# Designing a nanobody against a helical face of a plasmid stabilization protein

The site on this plasmid stabilization protein posed a problem of mixed chemistry. Its helices set hydrophobic and aromatic side chains beside charged ones, so a binder had to bury nonpolar surface without stranding charges away from water. All structures and binding effects described here were predicted by computation, not measured in a laboratory.

The target sequence was: MNVHWTHNAIEHLANIYEYITLNSPTYARQMVDRLTRRSAQIADQPLSGRRVPEYPAEDVRELIENPYRIIYRIKKDRIDVLAVIHGARLMPDAFEKNGG

The starting nanobody was: EVQLQASGGGLVQPGGSLRLSCAASGIDFRNAFMSWYRQAPGKQREVVATISRTGKPKYQDSVEGRFTISRDMAKNTVYLQMNSLKPEDTAVYFCNAVRVPIGFREYWGQGTQVTVSS

Co-folded model of the target and the binder:
Amino acid sequence: MNVHWTHNAIEHLANIYEYITLNSPTYARQMVDRLTRRSAQIADQPLSGRRVPEYPAEDVRELIENPYRIIYRIKKDRIDVLAVIHGARLMPDAFEKNGG
Amino acid sequence: EVQLQASGGGLVQPGGSLRLSCAASGIDFRNAFMSWYRQAPGKQREVVATISRTGKPKYQDSVEGRFTISRDMAKNTVYLQMNSLKPEDTAVYFCNAVRVPIGFREYWGQGTQVTVSS
Repeated sequence: MNVHWTHNAIEHLANIYEYITLNSPTYARQMVDRLTRRSAQIADQPLSGRRVPEYPAEDVRELIENPYRIIYRIKKDRIDVLAVIHGARLMPDAFEKNGG
Repeated sequence: EVQLQASGGGLVQPGGSLRLSCAASGIDFRNAFMSWYRQAPGKQREVVATISRTGKPKYQDSVEGRFTISRDMAKNTVYLQMNSLKPEDTAVYFCNAVRVPIGFREYWGQGTQVTVSS
């Protein structure tokens, strides 16, 4: 199954890198690499992620790469990575339909 | 091919100023996270200042208020204005680019020596 990173998720990943870099560029590189590699698990095992309680009516799941949550939606022909958020952050009310 | 050309280093007395330039080619700053690093003799390379894809600067505590990172989108150049220079700022300075988000590929310029001495 193909994995597509939405613009929103790409921006989240870039912001994570930028946030970490000033304190530890080594950790920033490692974290981005870990988050990117987790997408291979999504491609191979789309149902391995937990259902997200905040969106029970959608086919939205999460994988944890501590301290971040990778939020994705399973579509008929592909998987969309919707967001990469810190575990302490509030979930958005909804994900954009036209980004999605 | 991405290329970064750093320049502007030199010898300056304490309290003096220098402006470093990093001319970039092959990379679009709207898709790049730009940084200045420095490496003093016998020490590990450290990040000094960063500027995000949207132009937001951040600084290491020891240089905040004295150094200013900026960029010129038309010239595709990143600057580091260094004021109130101290002997501990003596180092080889390197510019760094990370292309975001595709692979987060990292590119380095050649170093430029900054020496702060009486």

Residues are numbered sequentially along each chain, not by an antibody scheme. Each trial altered the running best, initially this nanobody.

## 1. R53N

As for R53N, the binder ended up with far worse predicted binding. Arg53, in the binder's CDR2, had formed salt bridges with target Glu11 and Glu18, hydrogen-bonded to Asn15 and packed against Ala14. With the shorter, neutral asparagine, no reliable pose emerged, suggesting that arginine's reach and charge anchored this acidic patch. Arginine was retained.

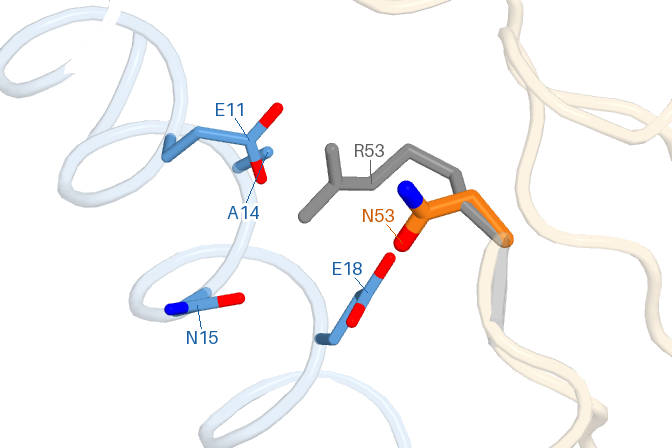
R53N is overlaid on the earlier pose near target Glu11, Asn15 and Glu18, with the old side chain gray, the new orange and target residues blue. Here and below, any dashes link polar atoms that lie close in one sampled model; the text follows the consensus of the predictions, so the two can differ.

## 2. V100I and I102E

Once V100I and I102E were made in CDR3, the modelled interaction was strengthened, and both were carried forward. Binder Ile100 lay against target Ala14, as valine had, while position 102 still lacked a stable partner. Target Arg29 lost its contacts with binder Tyr37 and Glu106 but gained a hydrogen bond to the Phe104 backbone. These exchanges did not clearly explain the gain.

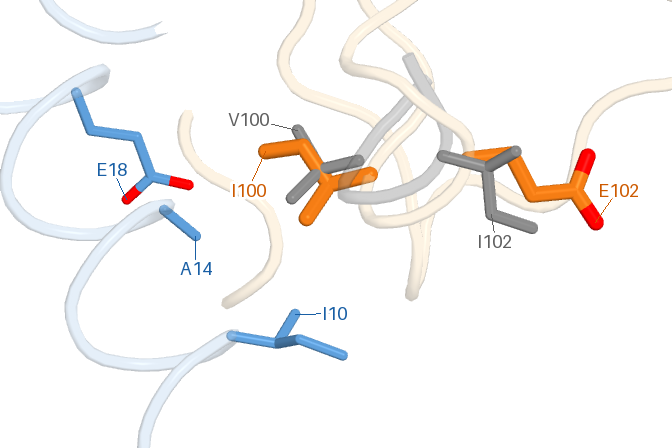
V100I and I102E are shown with target Ile10, Ala14 and Glu18.

## 3. S52L and F104L

When S52L and F104L were introduced, the computed verdict was severe impairment, and the pair was discarded. Binder Ser52 had only grazed target Glu18, whereas Phe104 had covered Leu13, Ala14, Tyr17 and Val32. Losing that broad ring may have mattered, but the variant had no dependable pose to inspect.

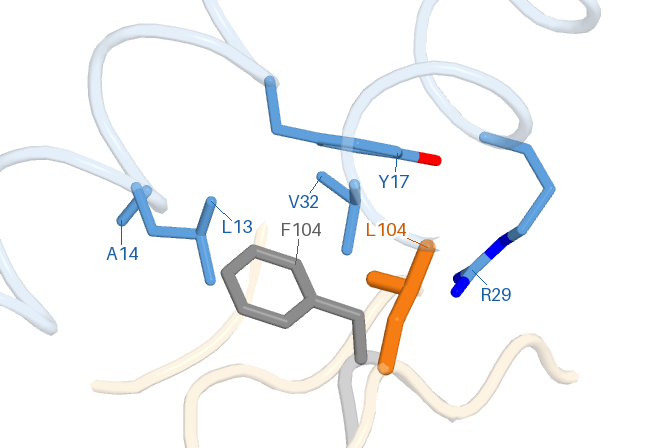
F104L is overlaid on the earlier pose near target Leu13, Tyr17 and Val32.

## 4. I100V and E106D

The binder bearing I100V and E106D was predicted to engage the target less tightly than the running best, which stood. Both shortened CDR3 side chains kept their contacts, Val100 with target Ala14 and Asp106 marginally with Arg29. Elsewhere, binder Arg53 lost its salt bridge to Glu18 and Pro101 left Ile10, so the cost may have been indirect.

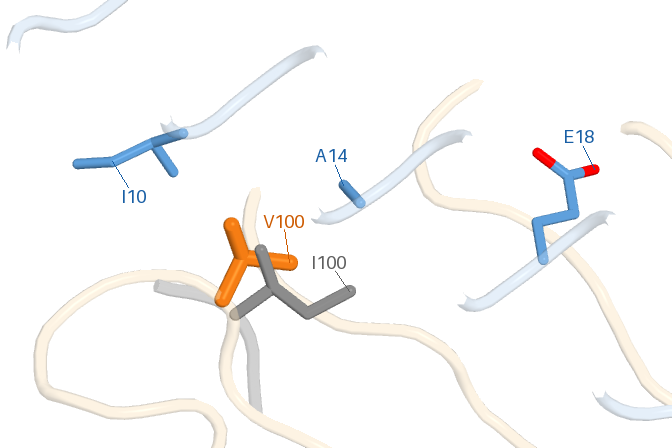
I100V is shown with target Ile10, Ala14 and Glu18.

## 5. S52D, P101L and E106L

As for S52D, P101L and E106L, predicted binding ended up far worse, and none was kept. No credible pose was found. Aspartate at binder position 52 might have repelled target Glu18, while the leucines replaced a rigid proline against Ile10 and an acid near Arg29.

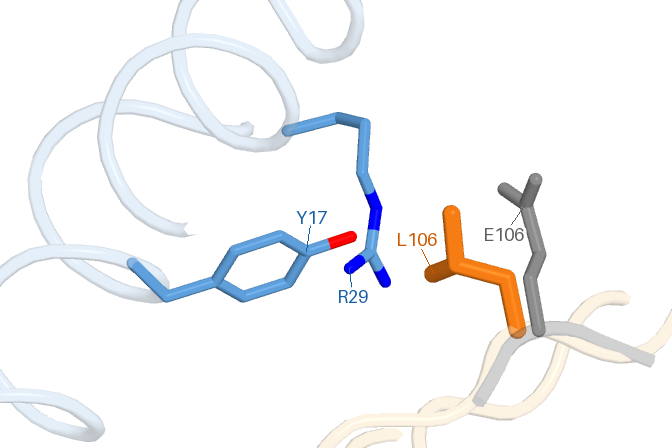
E106L is overlaid on the earlier pose near target Tyr17 and Arg29.

## 6. F33H and P101Y

Once F33H and P101Y were made, the modelled interaction was roughly preserved, and the running best stayed. In CDR1, histidine kept phenylalanine's contact with target Tyr17 but lost Glu18 and Thr21. Binder Tyr101 reached target His7 as well as Ile10, so gains and losses may have cancelled.

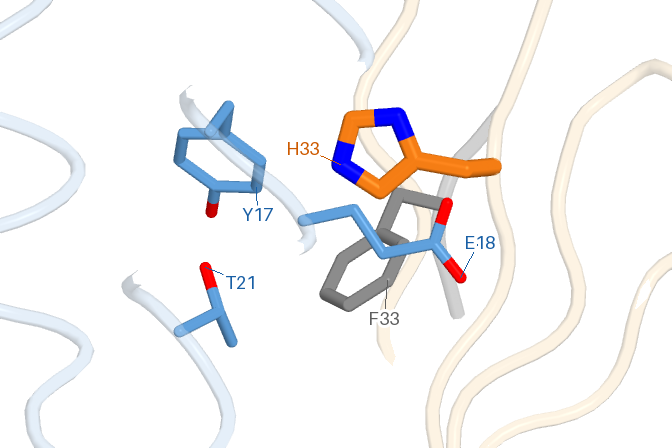
F33H is shown with target Tyr17, Glu18 and Thr21.

## 7. T50K, F104S and R105N

When T50K, F104S and R105N were introduced, the predicted verdict was heavy impairment, and all were dropped. Binder Thr50 had merely brushed target Thr21 and Leu22, as Arg105 had Arg29. Serine gave up Phe104's extensive nonpolar surface, but without a trustworthy pose the cause remained uncertain.

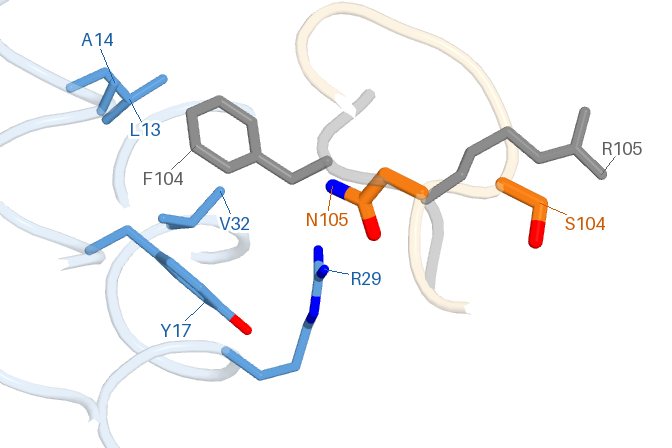
F104S and R105N are overlaid on the earlier pose near target Tyr17, Arg29 and Val32.

## 8. S52L, P101T and F104Y

The binder bearing S52L, P101T and F104Y engaged the target more tightly in the prediction and became the running best. The pose shifted. Binder Leu52 packed against target Glu18 and Leu22, Tyr104 settled against Tyr17 and Arg29, and Thr101 only skimmed Ile10 and Leu13. Binder Ile100 gained Leu13, while framework residues Tyr37 and Val47 lost their packing. Leu52, also present in trial 3, was evidently acceptable in this company.

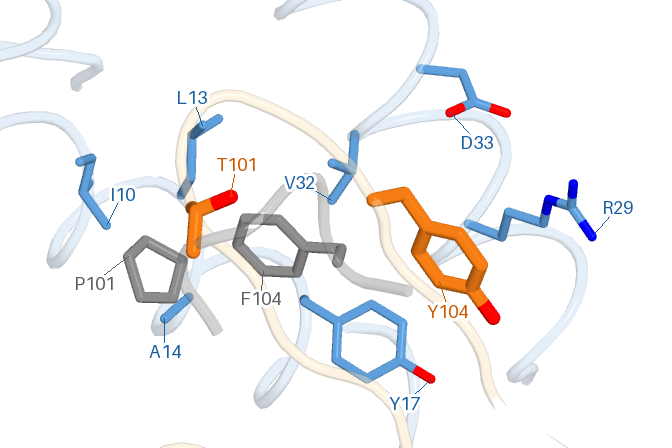
F104Y and P101T are shown with target Ile10, Leu13, Tyr17 and Arg29.

## 9. F33I

As for F33I, the binder ended up with better predicted binding, and the change was adopted. Isoleucine gave up target Ala14 but held Tyr17 and Glu18. Binder Arg53 gained a salt bridge, packing and a backbone hydrogen bond with Glu18, suggesting that replacing the ring let CDR2 settle closer.

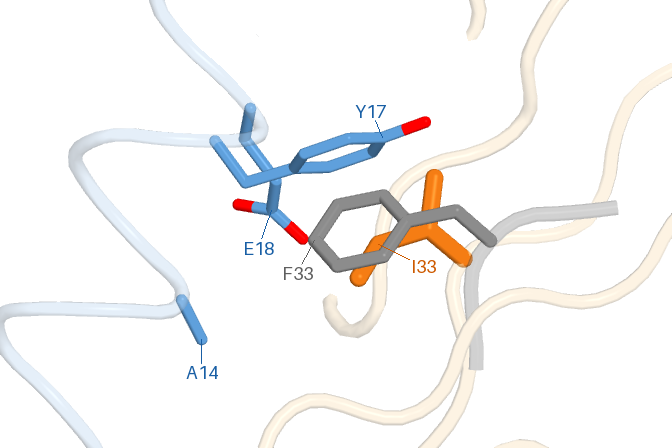
F33I is shown with target Ala14, Tyr17 and Glu18.

## 10. V98I, G103S and Y104N

Once V98I, G103S and Y104N were made, the computed interaction remained much as in the running best, which was retained. Binder Ile98 still met target Tyr17, and Ser103 had no lasting contact. Asn104 traded ring packing for hydrogen bonds with Arg29, Asp33 and the Val32 backbone. Polar contacts could apparently substitute for an aromatic ring here.

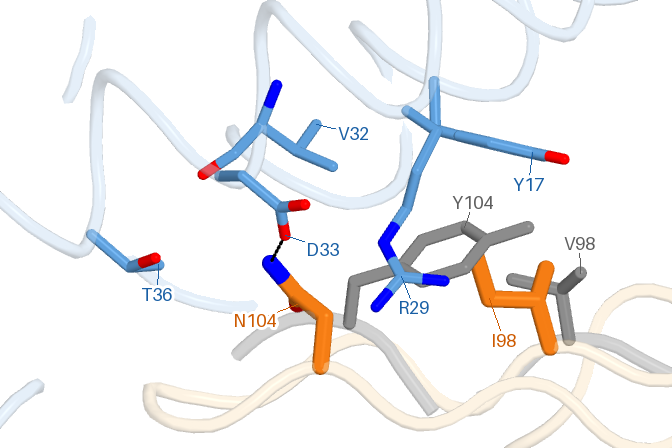
Y104N and V98I are shown with target Tyr17, Arg29, Val32 and Asp33.

## 11. I100W and E102D

When I100W and E102D were introduced, the modelled verdict was marked impairment, and neither was kept. Binder Trp100 added target Ile10 to isoleucine's partners, Leu13, Ala14, Tyr17 and Val32. However, the shorter Asp102 lost glutamate's packing and hydrogen bond with target Trp5, and binder Arg53 lost its hydrogen bonds to Asn15 and Glu18. The bulky indole may have displaced neighbouring contacts.

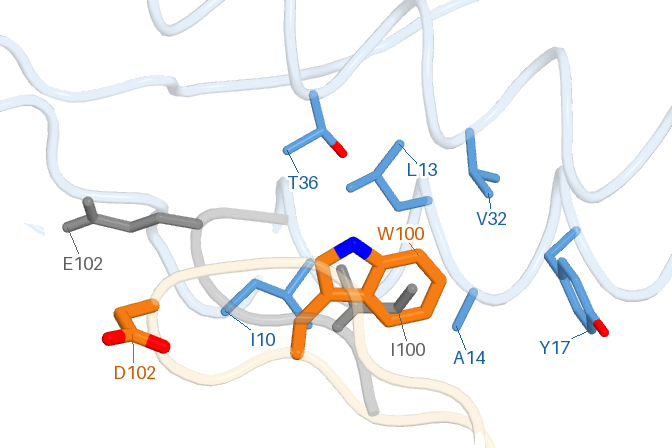
I100W and E102D are shown near target Ile10, Leu13 and Tyr17, with the old binder overlaid on the new pose.

## 12. R53G, K58E and E102Y

The binder bearing R53G, K58E and E102Y was expected to engage far less tightly than the running best, and was set aside. It yielded no convincing pose. Glycine removed the binder's Arg53 side chain, Glu58 reversed a charge near target Glu18, and tyrosine replaced Trp5's glutamate partner. Trial 1 suggested that losing arginine could suffice.

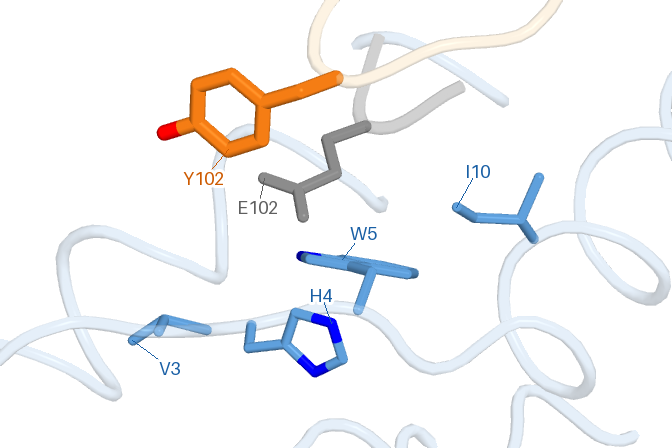
E102Y is overlaid on the earlier pose near target His4, Trp5 and Ile10.

## 13. V98D

As for V98D, the binder ended up binding worse in the model, so valine stayed. Binder Asp98 kept contact with target Tyr17, hydrogen-bonded to it and formed a salt bridge with Arg29, while binder Tyr104 left Tyr17. The new bonds probably failed to repay that loss and the cost of stripping water from a carboxylate.

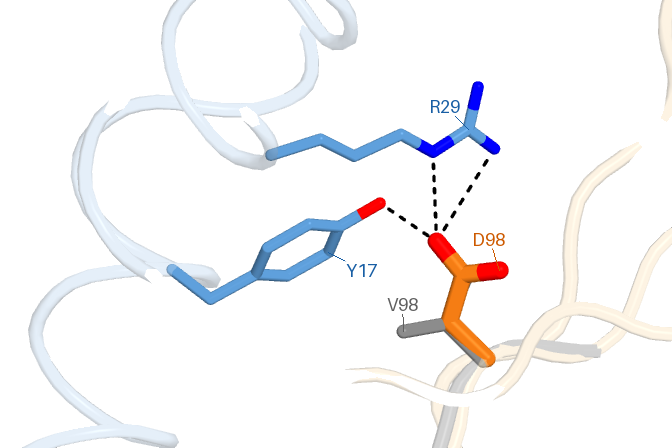
V98D is shown with target Tyr17 and Arg29.

## 14. Y59F, I100L and G103S

Once Y59F, I100L and G103S were made, the predicted interaction was badly undermined, and all were rejected. Binder position 59 remained peripheral to target Leu22, Leu100 missed Val32, and Ser103 lost glycine's faint contacts with Val32 and Thr36. Leucine's different branching may have fitted poorly, though such small differences hardly explained so large a fall.

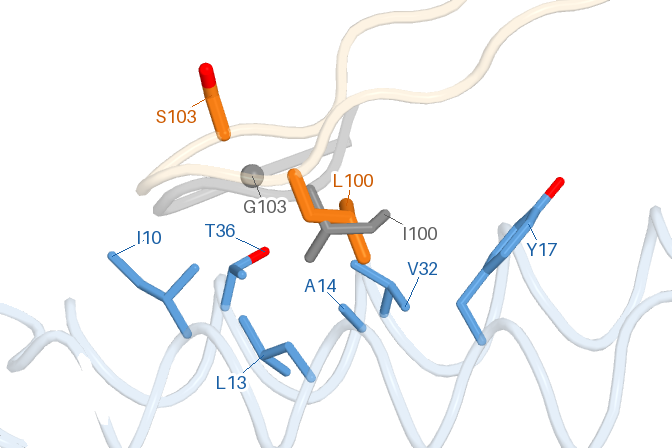
I100L and G103S are shown with target Leu13, Tyr17, Val32 and Thr36.

## 15. T54S, P57I and G103S

When T54S, P57I and G103S were introduced, the computed verdict was improvement, giving a new running best. Binder Ser54 and Ser103 only grazed target Glu18 and Thr36, respectively, and Ile57 had no steady partner. Binder Lys58 gained a hydrogen bond to the target's Leu22 backbone, while Glu102 lost its own to Trp5. Removing proline may have relaxed CDR2, but no change was tested alone.

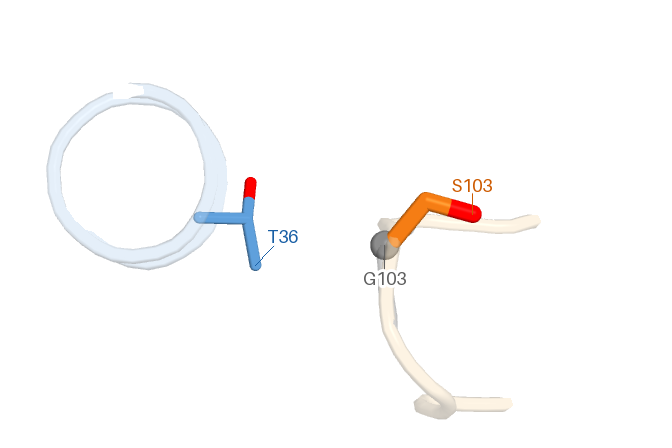
G103S is shown with target Thr36.

## 16. L52Y, R53Y and T101R

The binder bearing L52Y, R53Y and T101R was predicted to engage much less tightly than the running best, which stood. Binder Tyr52 lost target Leu22, and Arg101 made only glancing contacts. Tyr53 met His7 and Glu11 without arginine's salt bridges, again suggesting that the acidic patch needed a cation.

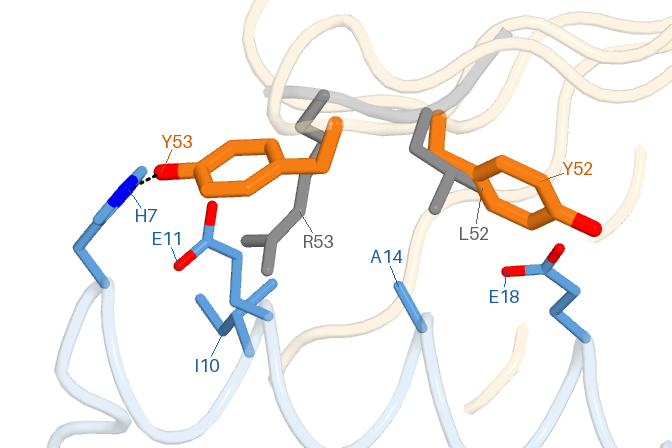
R53Y and L52Y are shown near target His7, Glu11 and Glu18, with the old binder overlaid on the new pose.

## 17. K58H, I100F and E102Y

As for K58H, I100F and E102Y, predicted binding ended up worse, and none was retained. Binder His58 and Phe100 kept their predecessors' partners, but Tyr102 left target Trp5. Binder Arg53 also lost Ala14, and Tyr104 exchanged Arg29 for Val32. The added rings may have disturbed the fit.

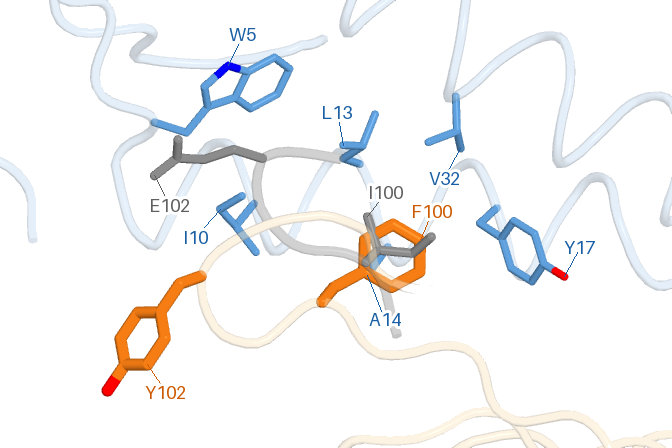
I100F and E102Y are shown with target Trp5, Leu13, Tyr17 and Val32.

## What the predictions favored

The overall best came from trial 15 and carried F33I, S52L, T54S, P57I, V100I, P101T, I102E, G103S and F104Y. Its modelled interface was well defined, and its predicted binding far exceeded the starting nanobody's.

Its sequence was: EVQLQASGGGLVQPGGSLRLSCAASGIDFRNAIMSWYRQAPGKQREVVATILRSGKIKYQDSVEGRFTISRDMAKNTVYLQMNSLKPEDTAVYFCNAVRITESYREYWGQGTQVTVSS

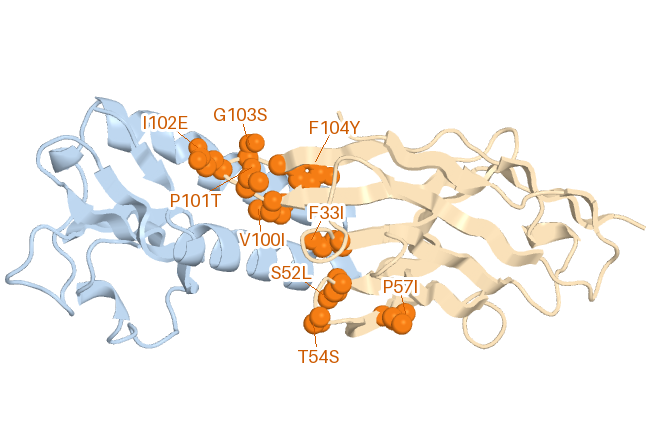
The final complex shows the target in pale blue, the binder in pale orange and side chains differing from the start as orange spheres.

The predictions favored a long cation, binder Arg53, between target Glu11 and Glu18, and compact branched hydrophobes at binder positions 33, 98 and 100 around target Tyr17. Binder Leu52, Lys56 and Lys58 covered target Leu22, Glu102 rested against Trp5, and Glu106 paired with Arg29. Binder position 104 accommodated either an aromatic ring or a hydrogen-bonding asparagine.

The clearest things to avoid were removing Arg53 and placing aspartate at position 98. Every variant replacing Ile100 also fared worse, though always alongside other changes. Overall, the predictions favored close shape fit and well-placed charge over extra bulk or additional contacts alone.